The target is a peptidylprolyl isomerase from leotiomyceta.

Target sequence: MGVQKTTLQEGTGPIPKPGQQVTIQYTGYLKDTTKPDNKGEKFDSSVGRGPFVVQIGTGQVIKGWDEGVTTMKQGEKATLDITSGFPGHIPPNASLIFDVELQKVQ

Starting minibinder: MDEEEIKKIVKKFKEQGNLMMVALAQFEKFIETGDKEFVLAVFEELLKQDLDEASRKLIEIIYNYVKEYQ

Structure prediction before any mutation:
């Protein structure tokens, strides 16, 4: 399972444990190594809809999120590079890049 | 196939505004189990929703990949 987290802004709050509810703002891109920051086409974003509220670490989201977000502190902004969680079966791109901000841990 | 269960799953995530995460999680489940019948049914329900253009495009790409998988 491959997720690489790159911290863009450190948080100061708690790190969520599996089973806790998190509130996340995110933008997802198809990985494209020919583009700046490997960010290809944007396929989804919570910015226009409001933050995403979900239980983390329990399989309600893709494994790269369950693994990556449970290493983040509340207030942290990070990029998640999710590569080996999708064994080469997605035809145009097998990898996803998410910019995430962990806004709240409950 | 249980259409009502699928509609409940999609409705729950539609209320949260996160239909793309349903698509990605279902594709990941397909990769792990190989059970494409249920996953295709979920994708068919997702494509009935009012999706923005970028979300629809990616969901269609994944749907066609799963549909054509041998």
């Amino acid at each position: 399972m491959g997720v690489q987290k790159t911290t863009l802004q450190e948080g100061t709050g708690p790190i969520p444990k599996p089973g806790q509810q998190v509130t996340i703002q995110y933008t997802g891109y198809l990985k494209d190594t020919t583009k700046p920051d490997n960010k290809g086409e944007k396929f989804d974003s919570s910015v226009g809809r409001g933050p995403f509220v979900v239980q983390i670490g329990t399989g309600q989201v893709i494994k790269g999120w369950d693994e990556g977000v449970t290493t983040m502190k509340q207030g942290e902004k990070a990029t998640l590079d999710i590569t080996s969680g999708f064994p080469g079966h997605i035809p145009p791109n097998a990898s996803l890049i998410f910019d995430v901000e962990l806004q709240k841990v409950q | 196939m249980d259409e009502e269960e699928i509609k409940k799953i999609v409705k729950k995530f539609k209320e949260q505004g996160n239909l793309m995460m349903v698509a990605l999680a279902q594709f990941e489940k397909f990769i792990e189990t190989g059970d494409k019948e249920f996953v295709l049914a979920v994708f068919e329900e997702l494509l009935k929703q009012d999706l923005d253009e970028a979300s629809r495009k990616l969901i269609e790409i994944i749907y066609n990949y799963v549909k054509e998988y041998q």

All structures and binding effects described here are computed, not measured.

Problem: If the binder's only mutations were phenylalanine 27 to serine, glutamate 32 to glutamine and tyrosine 65 to tryptophan, would binding remain the same?

Solution: Yes, predicted binding is about the same, so the starting sequence remains the working design. Binder helix 2 loses its salt bridge to target Lys63 and its packing against target His89 and Ile90. Trp65 in binder helix 4 touches the latter two and may compensate.

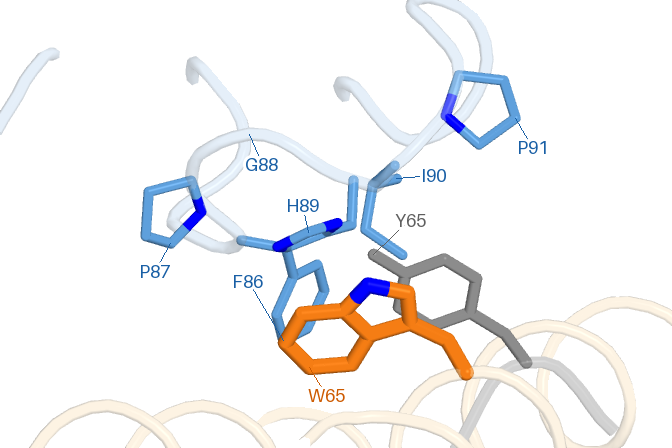
Tyrosine 65 to tryptophan near target His89 and Ile90, with the old side chain gray, the new orange and target residues blue. These views use one predicted model apiece and draw its polar contacts as dashes; the text follows the consensus of the predictions, so the two can differ.

Problem: How do isoleucine 9 to valine, methionine 20 to alanine and tyrosine 69 to phenylalanine together affect recognition?

Solution: Predicted recognition is essentially unchanged, and the mutant is set aside. Binder positions 9 and 69 make no steady contact before or after. In helix 2, alanine keeps methionine's contact with target Asp44 but not Phe43, suggesting that the long side chain is dispensable.

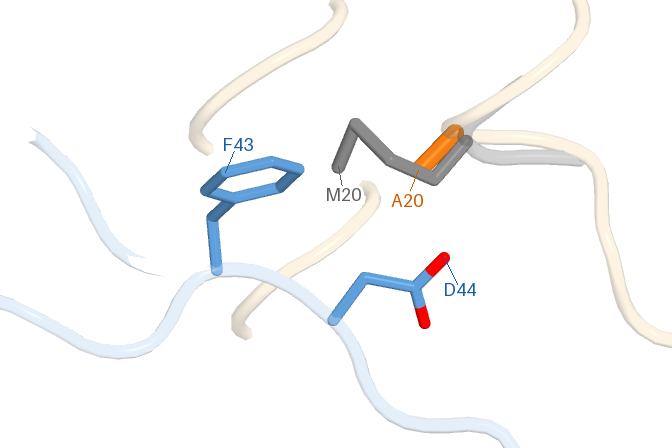
Methionine 20 to alanine beside target Phe43 and Asp44.

Problem: Label leucine 24 to asparagine as a gain, a loss or neutral for binding.

Solution: A large predicted loss, so leucine stays. From helix 2 it rests against target Phe43 and Leu96, whereas the mutant cannot be placed reliably. This greasy patch probably offers a polar amide nothing to replace the water it sheds.

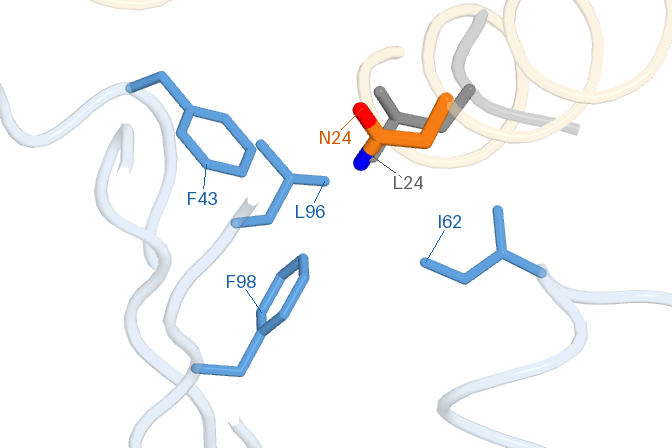
Leucine 24 to asparagine beside target Phe43 and Leu96.

Problem: How does asparagine 18 to alanine stack up against the working design?

Solution: Ahead in predicted binding, and it becomes the working design. This loop position gives up hydrogen bonds to target Tyr26 and Arg49 but still touches Phe52. Although helix 4 loses contacts, binder Phe13 reaches target Val54, and binder Gln16 gains target Phe52 and a hydrogen bond to the Val53 backbone. The smaller residue may let helix 1 settle closer.

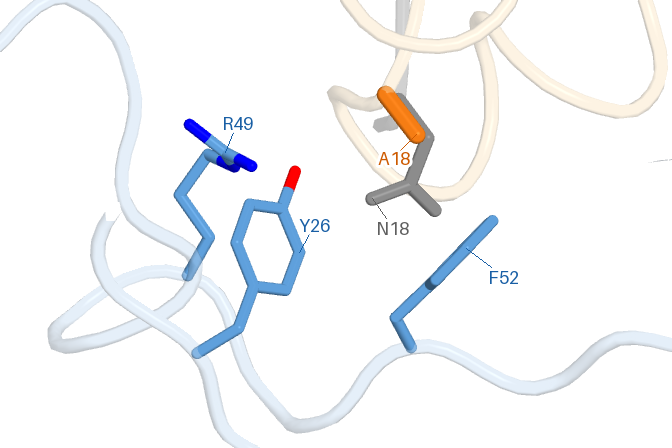
Asparagine 18 to alanine among target Tyr26, Arg49 and Phe52.

Problem: Predict the consequence of phenylalanine 27 to isoleucine for target engagement.

Solution: Weaker engagement is expected, so phenylalanine stays. Its ring reaches from helix 2 to target Phe86 and Pro87, while isoleucine meets only Phe86. A shorter, branched side chain may cover this target loop less well.

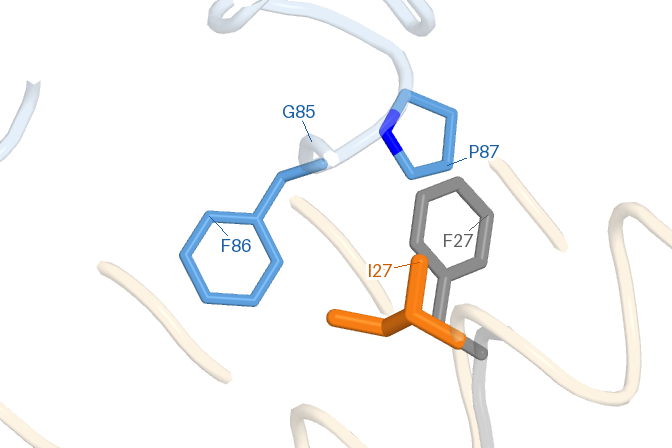
Phenylalanine 27 to isoleucine beside target Phe86 and Pro87.

Problem: With alanine 18 to isoleucine, leucine 24 to tyrosine and glutamate 32 to aspartate, would binding remain the same?

Solution: No, it is predicted to fall sharply, and the mutant is dropped. No dependable binding arrangement emerges. The larger residues may crowd target Phe52 and Phe43, and aspartate may fall short of target Lys63, but their effects cannot be separated.

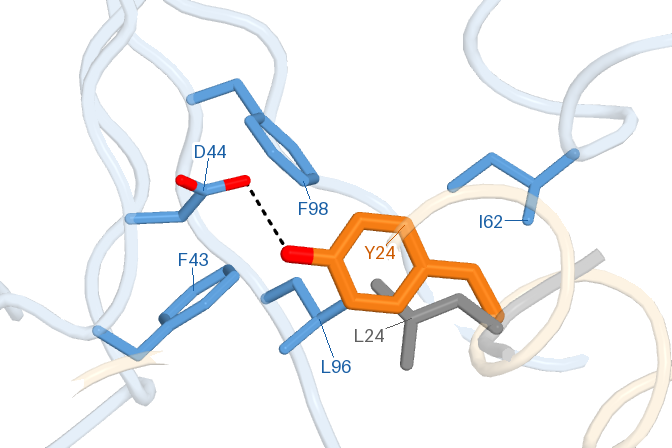
Leucine 24 to tyrosine near target Phe43, Leu96 and Phe98.

Problem: Can you explain what methionine 21 to isoleucine does to recognition?

Solution: Modelled recognition suffers, so methionine stays in helix 2. Isoleucine keeps target Phe52, Val61 and Trp65 and trades Ile62 for Tyr26 and Phe98, while binder Phe13 and Gln16 lose contacts. Branching may shift the binder in a pocket better suited to a flexible chain.

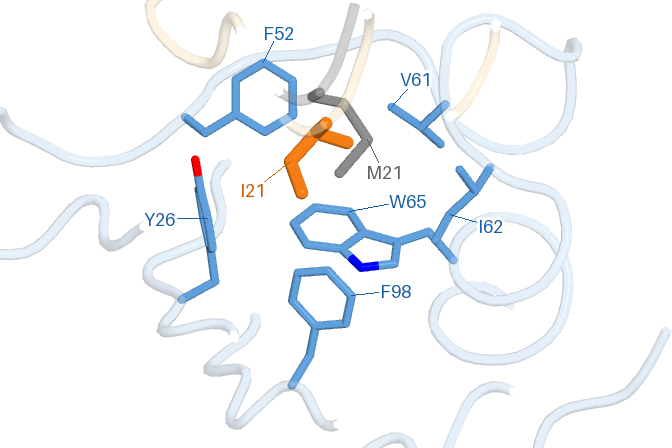
Methionine 21 to isoleucine among target Phe52, Val61 and Trp65.

Problem: Is combining methionine 20 to alanine, alanine 25 to tryptophan and isoleucine 61 to alanine a gain, a loss or neutral?

Solution: A predicted gain, and all three are carried forward. In binder helix 2, Ala25 touches only target Val61, whereas Trp25 also covers target Gly59 and Gln60 and hydrogen bonds to the Gly59 backbone. Binder position 20 loses target Phe43, and binder position 61 has no steady contact either way. Tryptophan is a plausible contributor, though this mutant does not isolate it.

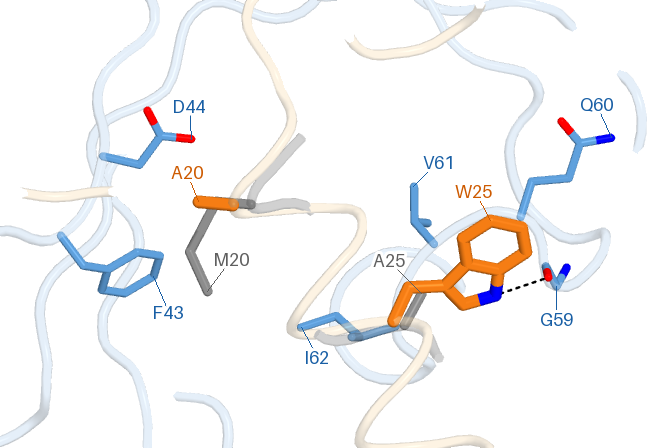
Alanine 25 to tryptophan and methionine 20 to alanine, with target Asp44, Gly59, Gln60 and Val61.

Problem: How does lysine 12 to glutamine compare with the working design?

Solution: Roughly level in predicted binding, so lysine stays. Its hydrogen bond from helix 1 to target Gln60 disappears at little apparent cost, perhaps because water competes for it.

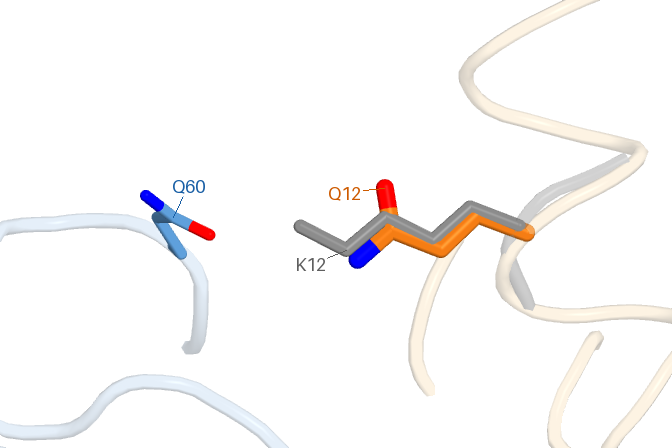
Lysine 12 to glutamine near target Gln60.

Problem: Predict engagement after glutamine 16 to leucine, phenylalanine 27 to histidine and tyrosine 65 to threonine.

Solution: Engagement is expected to weaken, and none is kept. Leucine's side chain cannot hydrogen bond to the target Val53 backbone, histidine loses target Phe86, and threonine loses target Pro91. Any of these could contribute.

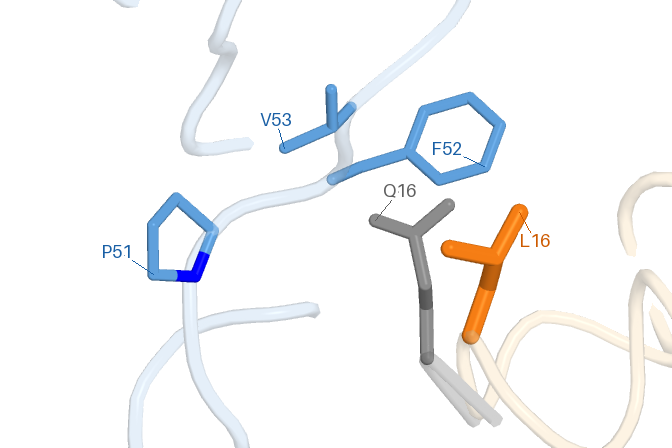
Glutamine 16 to leucine beside target Phe52 and Val53.

Problem: If glycine 17 to proline were the only difference, would binding remain the same?

Solution: No, predicted binding decreases greatly, so glycine stays. The backbone hydrogen bond to target Arg49 survives, proline adds packing there, and changes elsewhere are mixed, so contacts do not explain the drop. Proline may strain a binder loop that needs glycine's freedom.

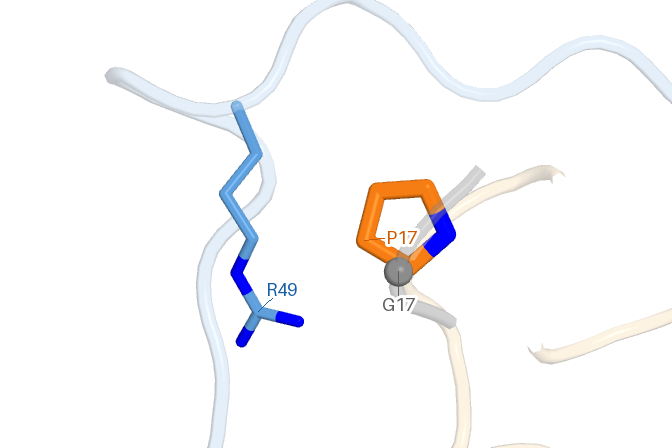
Glycine 17 to proline beside target Arg49.

Problem: What effect does glutamate 3 to arginine have on recognition?

Solution: Predicted recognition improves, and arginine joins the working design. Neither residue steadily touches the target from this helix 1 position, so contacts offer no explanation. The altered charge may matter.

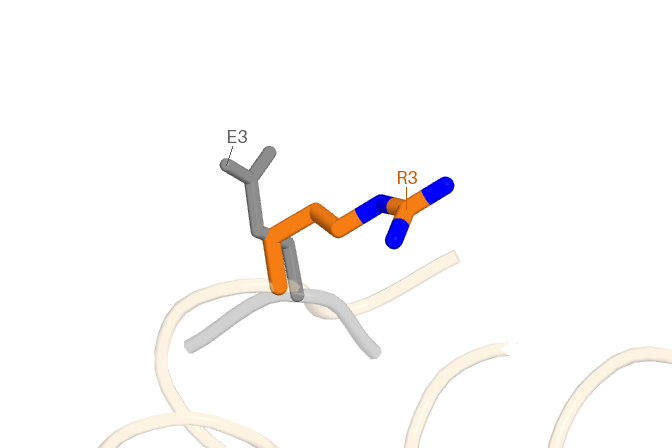
Glutamate 3 to arginine, with no target residue close enough to draw.

Problem: Classify the combination of glutamine 16 to serine, alanine 18 to lysine and glutamate 28 to lysine as gain, loss or neutral.

Solution: A large predicted loss, and it is discarded. Its position on the target is uncertain, so explanations are tentative. Serine may not reach target Val53, while the new lysines could bring positive charge near target Arg49 and Lys63.

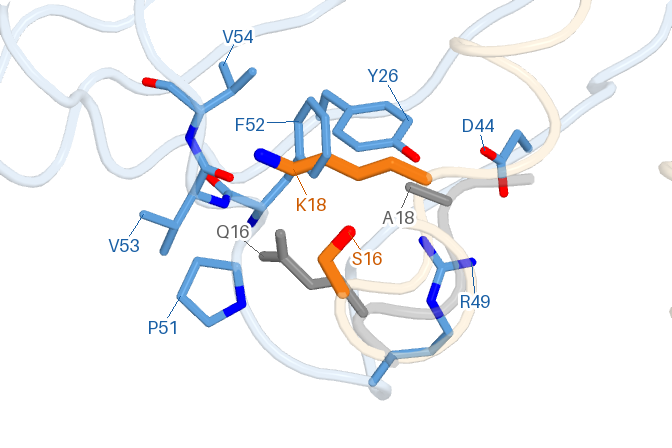
Glutamine 16 to serine and alanine 18 to lysine, laid onto the earlier pose near target Arg49, Phe52 and Val53.

Problem: Where does isoleucine 62 to leucine stand against the working design?

Solution: About level in modelled binding, so isoleucine stays. Neither side chain makes steady target contact from binder helix 4 here, and their similar chemistry probably disturbs little.

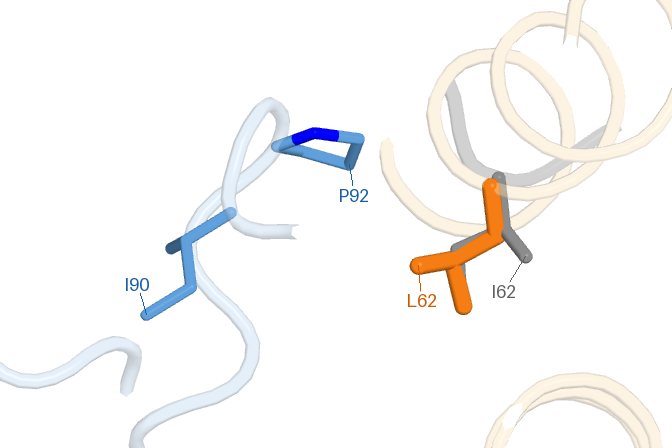
Binder isoleucine 62 to leucine near target Ile90 and Pro92.

Problem: Forecast engagement after phenylalanine 13 to methionine, phenylalanine 27 to tryptophan and glutamate 28 to isoleucine.

Solution: Much weaker engagement is predicted, and the working design stands. The original residues touch target Phe52, Ile90 and the Ile62–Lys63 pair respectively, but the mutant yields no trustworthy complex. Isoleucine cannot supply glutamate's hydrogen bond to the target Lys63 backbone, though the other mutations may share the blame.

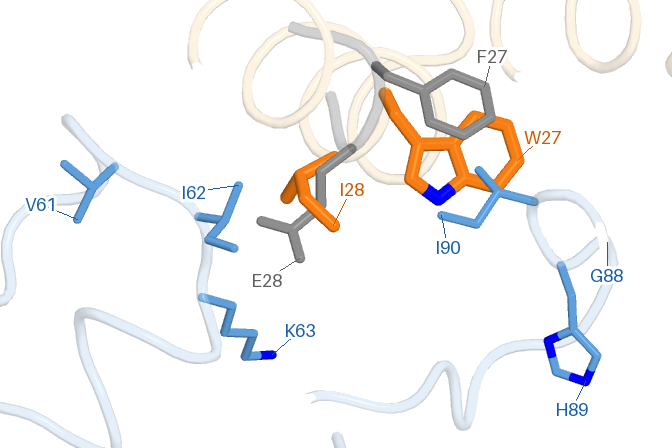
Phenylalanine 27 to tryptophan and glutamate 28 to isoleucine near target Ile62, Lys63 and Ile90.

Problem: If isoleucine 9 to valine were the only mutation, would binding remain the same?

Solution: No, it is predicted to increase, and valine is adopted. It gains contact with target Gln60, while binder Phe13 adds target Val54 and Val61, suggesting that helix 1 fits more closely. The earlier mutant containing this valine comes out level, so its benefit may depend on the surrounding sequence.

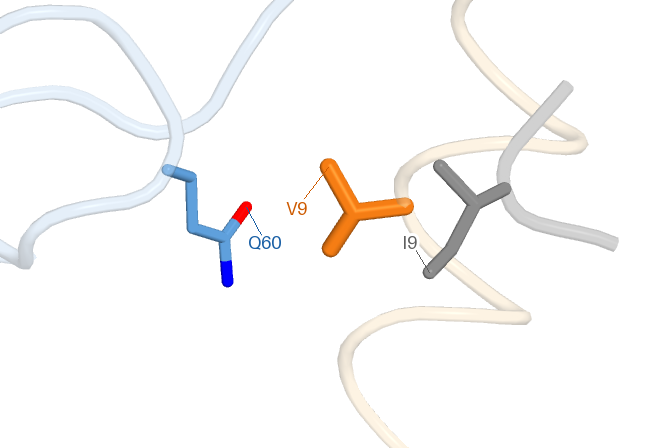
Isoleucine 9 to valine near target Gln60, with the old binder laid onto the new pose.

Problem: How does phenylalanine 13 to histidine affect recognition?

Solution: Computed recognition improves, and histidine is kept. This helix 1 position loses target Val61 but retains Phe52 and Val54 and gains a hydrogen bond to the target Gln60 backbone. A polar ring seems to suit a spot where hydrophobic side chains border an available backbone group.

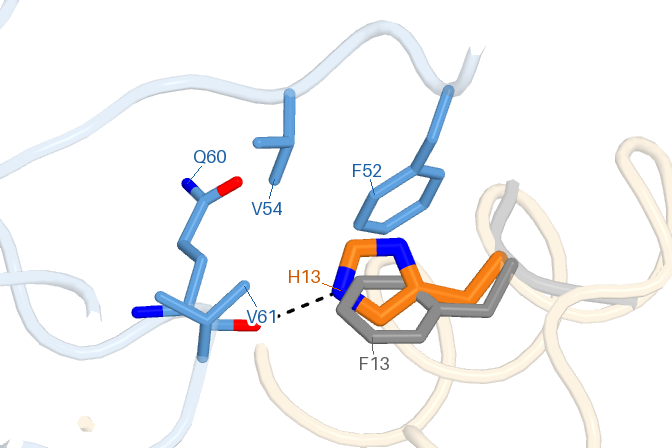
Phenylalanine 13 to histidine among target Phe52, Val54 and Gln60.

Problem: Label tryptophan 25 to glycine as gain, loss or neutral.

Solution: A large predicted loss, so tryptophan stays. Its contacts with target Gly59, Gln60 and Val61 give way to a faint brush with Ile62, and binder Val9 and His13 lose contacts too. The ring appears to support this whole region, although glycine may also destabilise helix 2.

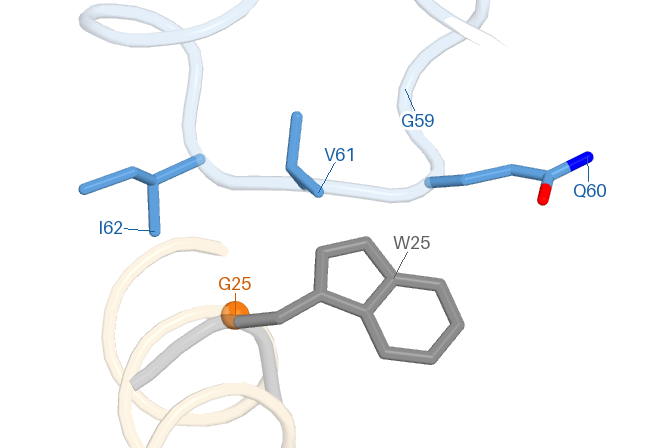
Tryptophan 25 to glycine beside target Gly59, Gln60, Val61 and Ile62.

The best design overall carries Arg3, Val9, His13, Ala18, Ala20, Trp25 and Ala61, and is predicted to bind far better than the start, with a confidently modelled interface.

Final sequence: MDREEIKKVVKKHKEQGALAMVALWQFEKFIETGDKEFVLAVFEELLKQDLDEASRKLIEAIYNYVKEYQ

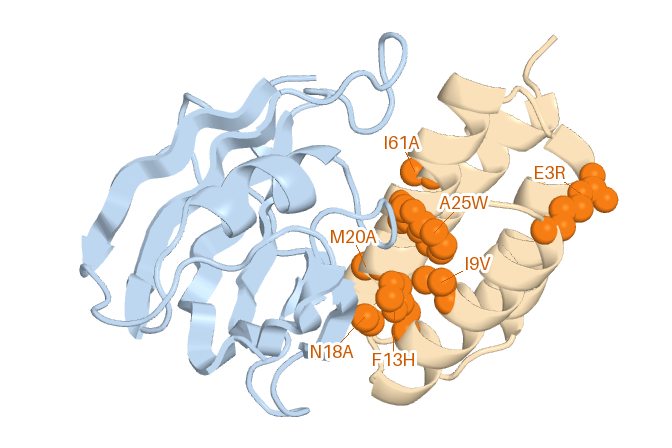
The final complex, with the target pale blue, the binder pale orange and side chains that differ from the start as orange spheres.

The predictions favor a hydrophobic centre on binder helix 2: flexible Met21 against target Phe52, Trp65 and Phe98, Leu24 against target Phe43 and Leu96, broad Trp25 over target Gln60 and Val61, and aromatic Phe27 against target Phe86. They also favor side chains that pack while hydrogen bonding to the target backbone, with binder His13, Gln16, Trp25 and Glu28 reaching target Gln60, Val53, Gly59 and Lys63 respectively.

Elsewhere on the binder, small residues suit loop positions 17 and 18, alanine suffices at 20, and Val9 and Arg3 help in this setting. The predictions argue against proline at 17, isoleucine at 21 or 27, a polar amide at 24 and glycine at 25. Bulk at 18 and replacing Gln16 or Glu28 also look risky, though that evidence comes only from combined mutations.